Designing a minibinder against aldose 1-epimerase

A surface made mostly of loops, where polar side chains and exposed backbone mingle with scattered hydrophobic groups, poses a chemical problem: a binder must make up for the water it displaces. Here that surface belongs to aldose 1-epimerase from Vibrionaceae, and the binder is a helical protein of 92 residues. All structures and binding effects described here are computed, not measured.

Target sequence: MTEAPYLDGQKANIVHLVNSHGVTASLMDIGATWLSFSAPVNDENRELLIRAKDMQAYLEQQAYLGATVGRFANRIAKGKFSLNGIDYTLPVNNGANSLHGGEVGFDKKRWAVVSQSDSSVVFGLHSVDGEQGYPGNMNVEVCYELTDDNALVISYFASCDKDCPINLTNHAYFNLSQSGESGIARKHTMQVLAQHYLPVSENLIPTGELKPVAGTSFDFLQPKLIEQDFMSDNDQAIASGYDHCFVFNERHCDGATRVATLISPEHDIKMHVKTTKPGMQCYTGNFLAGIQGYDKQYQNNDGVALETQYFPDAPNQPQWESRNPVLKAGESYRHTTVYQLEW

Starting binder: RRPLTEEEFERFREQVRRYIDGNFKGLLTEEEKEELKRILEDWVRRGGEDFERLEEEAEEFLRENLPEEVFYGAWKNLDKFMNNLKFRLRHR

Folding the sequences together gives this model.
Amino acid sequence: MTEAPYLDGQKANIVHLVNSHGVTASLMDIGATWLSFSAPVNDENRELLIRAKDMQAYLEQQAYLGATVGRFANRIAKGKFSLNGIDYTLPVNNGANSLHGGEVGFDKKRWAVVSQSDSSVVFGLHSVDGEQGYPGNMNVEVCYELTDDNALVISYFASCDKDCPINLTNHAYFNLSQSGESGIARKHTMQVLAQHYLPVSENLIPTGELKPVAGTSFDFLQPKLIEQDFMSDNDQAIASGYDHCFVFNERHCDGATRVATLISPEHDIKMHVKTTKPGMQCYTGNFLAGIQGYDKQYQNNDGVALETQYFPDAPNQPQWESRNPVLKAGESYRHTTVYQLEW
Amino acid sequence: RRPLTEEEFERFREQVRRYIDGNFKGLLTEEEKEELKRILEDWVRRGGEDFERLEEEAEEFLRENLPEEVFYGAWKNLDKFMNNLKFRLRHR
């Protein structure tokens, strides 16, 4: 990551975090990207993220490995939304839809390093009015903090001088196993404390239904091996695996209540998710094949992404008013997600 | 746009070939994978002009060679990949 220049002719700046227990993380200013998360499991350092091998691989991959995504994570149907009586058109970069902020999203930007310590970093970004079709001049900060409770805490802050849809997330992919075996994400046990999920149509846009998980392959209320019901119904087949938003109870979206747990195949490390966001995309990395990773050439399902977010296409879904992703001019966007290790 | 150097073209070609071999394993025959590689590589060699025609040709190819139940997922994935190639060609 450090030897080749980015598109602007400059090398990426890497920040290393450490806590008092030997847990480490590394971040880069390109995309405010989470590159590594390592813990001393059984007295050996275990890398918990998949990541691009180098800057060339980062540029080649279309999986957003570890990147901060914005302005609006996931899809907006047809690249269009209306806000305050004004129609907006975004670049379409995924079939007929806009995905992850458009052709040049936040994942492709160099963020400023605003501040740092041994255990924290703040990245800042200014996004001008009209960038990728979005209204208003937006200032964004992302804080990564590695706590002595063995958590990586990601805090998002934004302000904008016009009303604008906003949905910031991190697109990290996890492999908690020591094994790099192909399809290893499916060998993880997962619990997602969500009573509903968002089914999608053929274009991967939510239908608008909050569908109960009970009786479906999306029921992770009890810990379940991801492989157990993998590809067992049409809602998965449309997405070539899991790639769906789970809907949390709003009372649990306080940044302190555990809403999900991922367990290594060896059962020797767990990762708990807590968030202020109303949902989480669970994506089994359905198209990772051919990506040059730090440790191997990846295959499909070599990592699972757990992206806390507002709902995909929410700017076009007025029935979701209570979970509205519009940042009003003069107001502050503030969200936190916690990835807490236990081993 | 300036022409690609041979070195630049070979880097894109290697990326295309890895992507297709990995993401269409078990979905396309070897001959079909080579044809899809040719479609993308020819477009890259021409400097990435007329992206909409590339999308039309690639979508038609997949529709002709994949069962309907897997077509939509494969097309969305390929289109995401092709959009990334476009970005890289235009910012090289």

The binder meets the target through helices 1 and 4. Each replacement is made in the working design, meaning the best binder so far, and is judged against it.

Problem: Alanine 74, in binder helix 4, has no steady contact with the target. What follows from changing alanine 74 to histidine?

Solution: Predicted affinity is higher, and His74 joins the working design. Its ring rests against target Phe287, as binder Asn23 now does too. Binder Arg18 gains packing with target Gly290 and Gln297, while binder Lys80 leaves target Leu99. The benefit probably comes from covering an aromatic surface beyond alanine's reach.

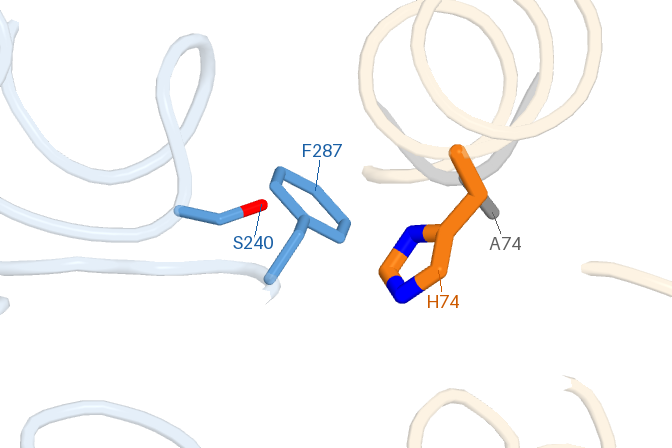
Alanine 74 (gray) to histidine (orange), with target Ser240 and Phe287 in blue. In every panel, a dashed line is a polar contact in that particular model; the text goes by what most predictions agree on, which may be fewer bonds.

Problem: Tyrosine 19, in binder helix 1, lies against target Gln62. How does changing tyrosine 19 to phenylalanine fare?

Solution: Predicted affinity is far lower, so tyrosine stays. The ring still meets Gln62, but binder Asn23 loses its contact with target Phe287 and its hydrogen bond to the backbone of target Ala289. The hydroxyl may help organize this polar neighbourhood.

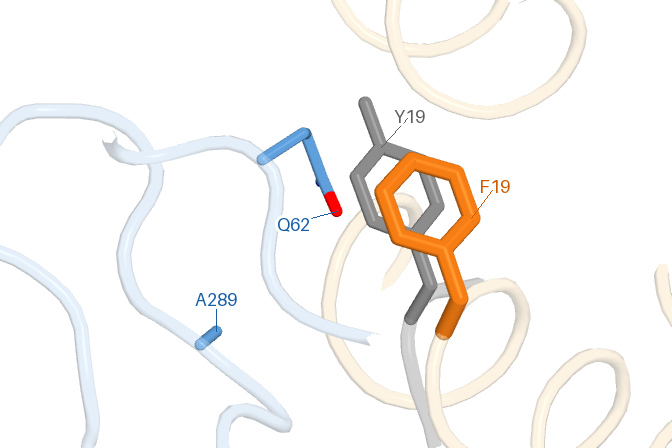
Tyrosine 19 to phenylalanine, with target Gln62 and Ala289.

Problem: Lysine 86, in binder helix 4, forms a salt bridge with target Glu103. What does changing lysine 86 to arginine do?

Solution: The predicted effect is neutral, and lysine is kept. Arginine makes the same bridge, suggesting that either positive group serves.

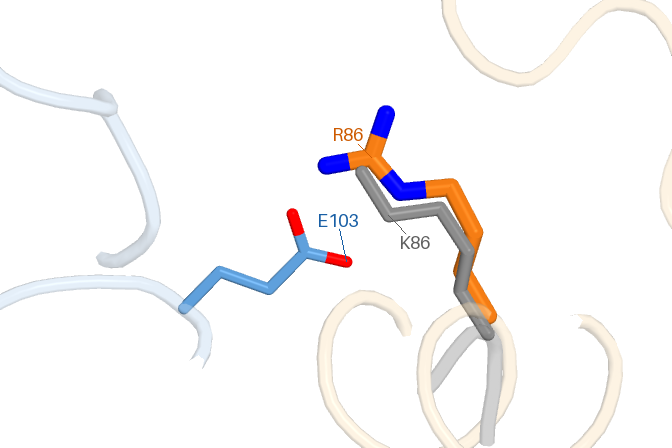
Lysine 86 to arginine, with target Glu103.

Problem: Phenylalanine 87, in binder helix 4, sits against target Leu7, Val104 and Lys108. What comes of changing phenylalanine 87 to aspartate?

Solution: The predicted effect is strongly negative, and Phe87 remains. Aspartate finds no steady partner, and the binder adopts a different pose. A short, charged side chain probably cannot replace a ring on this largely hydrocarbon patch, even with a lysine nearby.

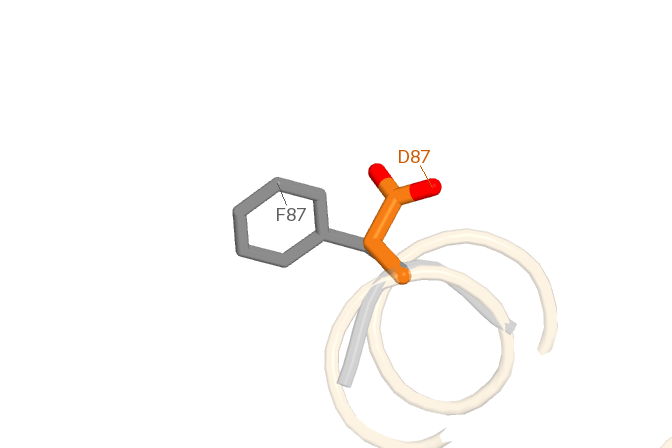
Phenylalanine 87 to aspartate, with the old binder overlaid on the new pose and no target residue near enough to draw.

Problem: Asparagine 77, in binder helix 4, contacts target Phe287. What happens on changing asparagine 77 to glycine?

Solution: Predicted affinity is about the same, so Asn77 stays. Glycine only grazes Phe287. Binder Tyr72 and Trp75 lose contacts, while hydrogen bonds form from binder Asn23 to target Asn300 and between the backbones of binder Gly73 and target Ile238. These shifts may offset one another.

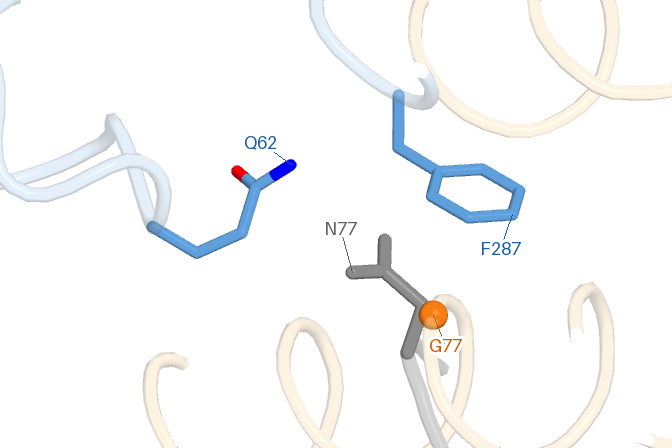
Asparagine 77 to glycine, with target Gln62 and Phe287.

Problem: Lysine 76, in binder helix 4, touches target Asn94 and Leu204, hydrogen-bonds to Asn94 through its backbone, and lies near target Arg75. What is the effect of changing lysine 76 to histidine?

Solution: The predicted effect is positive, and His76 is carried forward. It keeps the Asn94 and Leu204 contacts and adds target Asn203. Mostly uncharged, histidine probably relieves repulsion from Arg75. Binder Lys80 also regains target Leu99. The shifts at binder Asn23, Tyr72, Gly73 and Trp75 seen in the previous design recur, but they brought no net gain there.

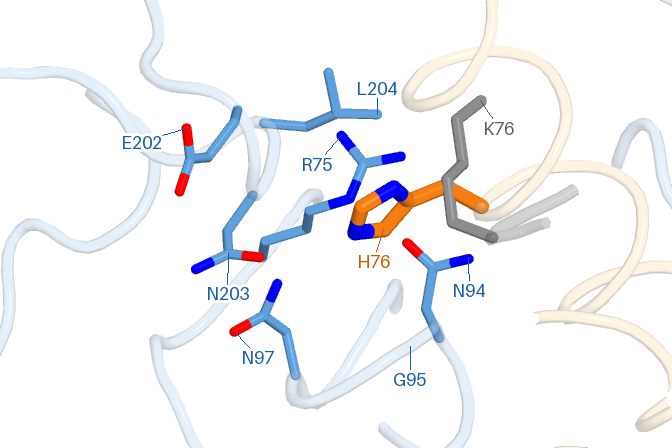
Lysine 76 to histidine, with target residues including Arg75, Asn94, Asn203 and Leu204.

Problem: Binder His76 now lies against target Asn94, Asn203 and Leu204. What follows from changing histidine 76 to alanine?

Solution: Predicted affinity hardly moves, and the working design keeps histidine. Alanine holds only the Asn94 contacts. Binder Tyr72 takes over Asn203 and Leu204, and binder Gly73 loses its backbone hydrogen bond. This supports the inference that removing lysine's charge matters more than adding a ring.

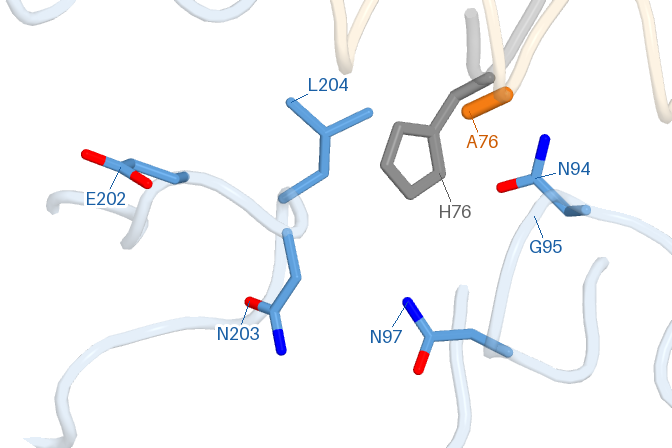
Histidine 76 to alanine, with target residues including Asn94, Asn203 and Leu204.

Problem: Arginine 18, in binder helix 1, forms a salt bridge with target Glu60, hydrogen-bonds to the backbone of target Gly290, and lies along Gly290, Gln292 and Gln297. How does changing arginine 18 to lysine fare?

Solution: The predicted effect is neutral, leaving Arg18 in place. Lysine retains only the packing with Gly290 and Gln297. The lost polar links may be worth little because water competes for them.

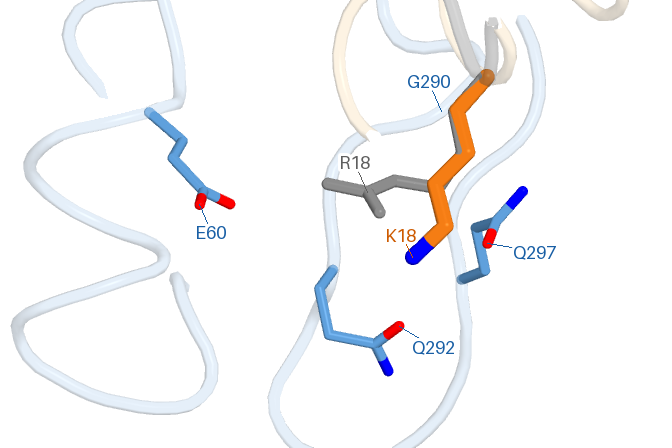
Arginine 18 to lysine, with target Glu60, Gly290, Gln292 and Gln297.

Problem: Binder Lys86 still pairs with target Glu103. With binder His76 now present, what does changing lysine 86 to arginine do?

Solution: Again predicted affinity is essentially unchanged, and lysine stays. The salt bridge persists, so the two side chains still appear interchangeable.

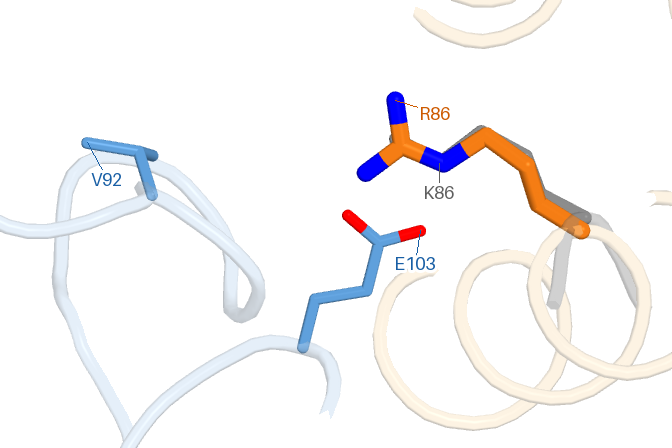
Lysine 86 to arginine, with target Val92 and Glu103.

Problem: Histidine 91, at the end of binder helix 4, leans on target Leu7. What comes of changing histidine 91 to arginine?

Solution: The predicted effect is negligible, so His91 is retained. Arginine merely brushes target Leu7 and Val104, and binder Asn84 loses its hydrogen bond to the backbone of target Glu60. Neither original contact seems essential.

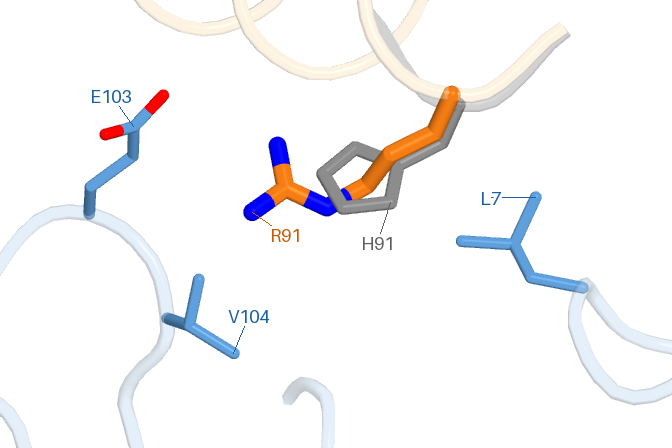
Histidine 91 to arginine, with target Leu7, Glu103 and Val104.

Problem: Glutamine 15, in binder helix 1, touches target Glu60 and hydrogen-bonds to its backbone. What happens on changing glutamine 15 to asparagine?

Solution: Predicted affinity holds level, and Gln15 stays. The shorter amide touches Glu60 without the hydrogen bond, and binder Asn23 and His91 also lose contacts. A new hydrogen bond from binder Arg88 to the backbone of target Leu59 may compensate.

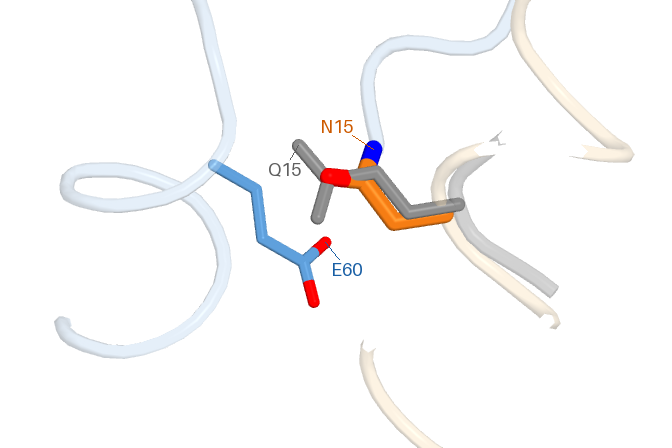
Glutamine 15 to asparagine, with target Glu60.

Problem: Arginine 88, in binder helix 4, rests against target Glu60. What is the effect of changing arginine 88 to isoleucine?

Solution: The predicted effect is neutral, and arginine is kept. Isoleucine meets target Leu59 and Glu60, while binder Asn84 settles against target Gln62. The position apparently needs no positive charge.

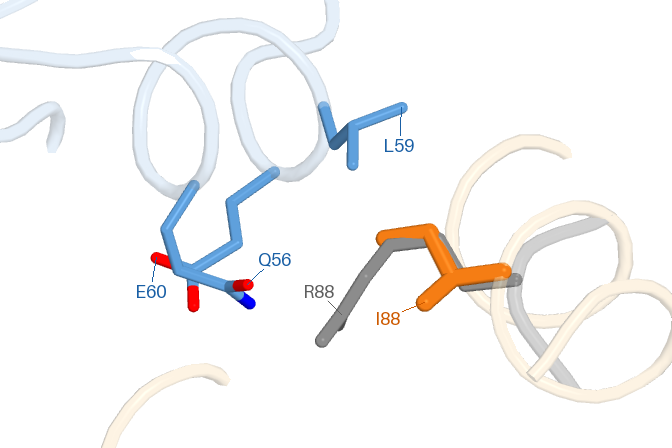
Arginine 88 to isoleucine, with target Gln56, Leu59 and Glu60.

Problem: Lysine 25, in a binder loop, makes glancing contact with target Gln299. What follows from changing lysine 25 to glutamate?

Solution: Predicted affinity is much the same, so Lys25 remains. Glutamate has no steady target contact, and the position is probably too peripheral for its charge to matter.

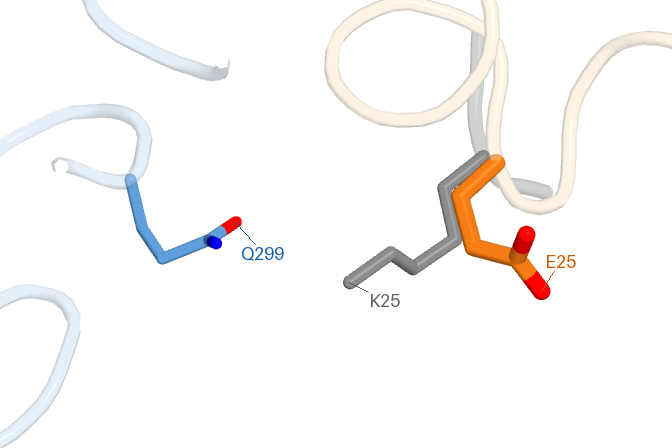
Lysine 25 to glutamate, with target Gln299.

Problem: Glycine 73, in binder helix 4, shares a backbone-to-backbone hydrogen bond with target Ile238. How does changing glycine 73 to alanine fare?

Solution: With a neutral predicted effect, the replacement is set aside. Alanine exchanges that bond for packing against target Ala239 and Phe287, and binder Asn23 loses its bond to target Asn300. The trade appears roughly even.

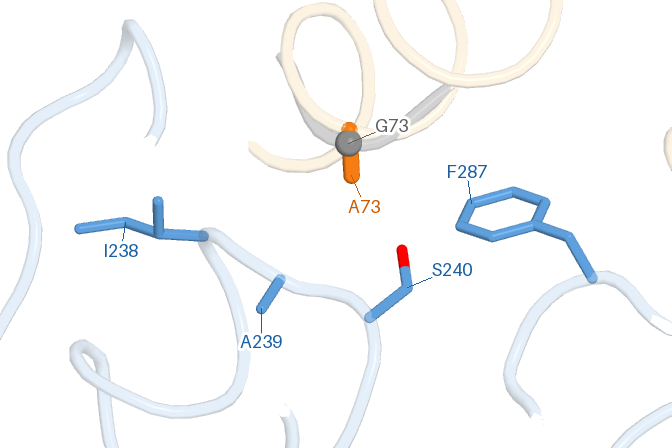
Glycine 73 to alanine, with target Ile238, Ala239, Ser240 and Phe287.

Problem: Asparagine 84, in binder helix 4, hydrogen-bonds to the backbones of target Leu59 and Glu60. What does changing asparagine 84 to serine do?

Solution: Predicted affinity is about unchanged, and Asn84 stays. Serine loses these bonds and only skims target Glu60 and Gln62. The contacts do not explain why this is tolerated.

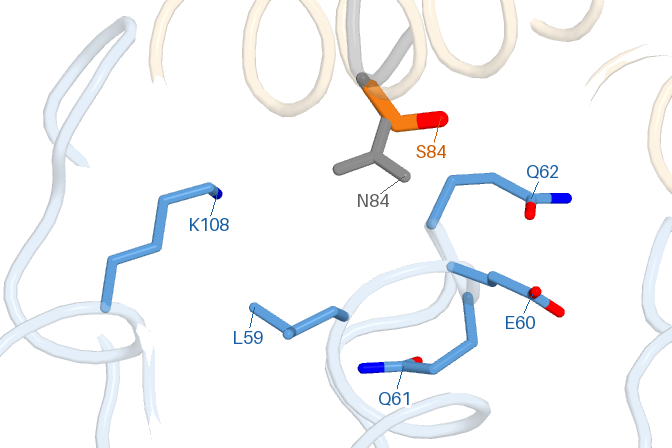
Asparagine 84 to serine, with target residues including Leu59, Glu60 and Gln62.

The best design overall carries alanine 74 to histidine and lysine 76 to histidine. Its predicted affinity is far higher than the starting binder's, and its interface is modelled with confidence.

Final binder: RRPLTEEEFERFREQVRRYIDGNFKGLLTEEEKEELKRILEDWVRRGGEDFERLEEEAEEFLRENLPEEVFYGHWHNLDKFMNNLKFRLRHR

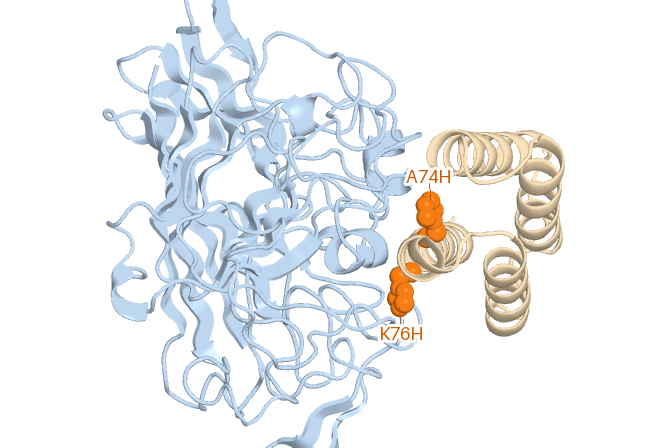
The final complex, with the target pale blue, the binder pale orange, and binder His74 and His76 as orange spheres.

The predictions favor a binder with Phe87 on the target patch of Leu7, Val104 and Lys108, and with Tyr19, hydroxyl included, beside target Gln62. They also favor a side chain at binder position 74 that reaches target Phe287, as histidine does, and a largely uncharged one at 76, where histidine and alanine serve about equally.

At binder position 86, either lysine or arginine pairs with target Glu103. Binder positions 15, 18, 25, 73, 77, 84, 88 and 91 each tolerate the single replacement tried, in some cases despite losing hydrogen bonds. The choices to avoid, by these predictions, are aspartate in place of the hydrophobic ring at 87, loss of the hydroxyl at 19, and a positive charge at 76 beside target Arg75.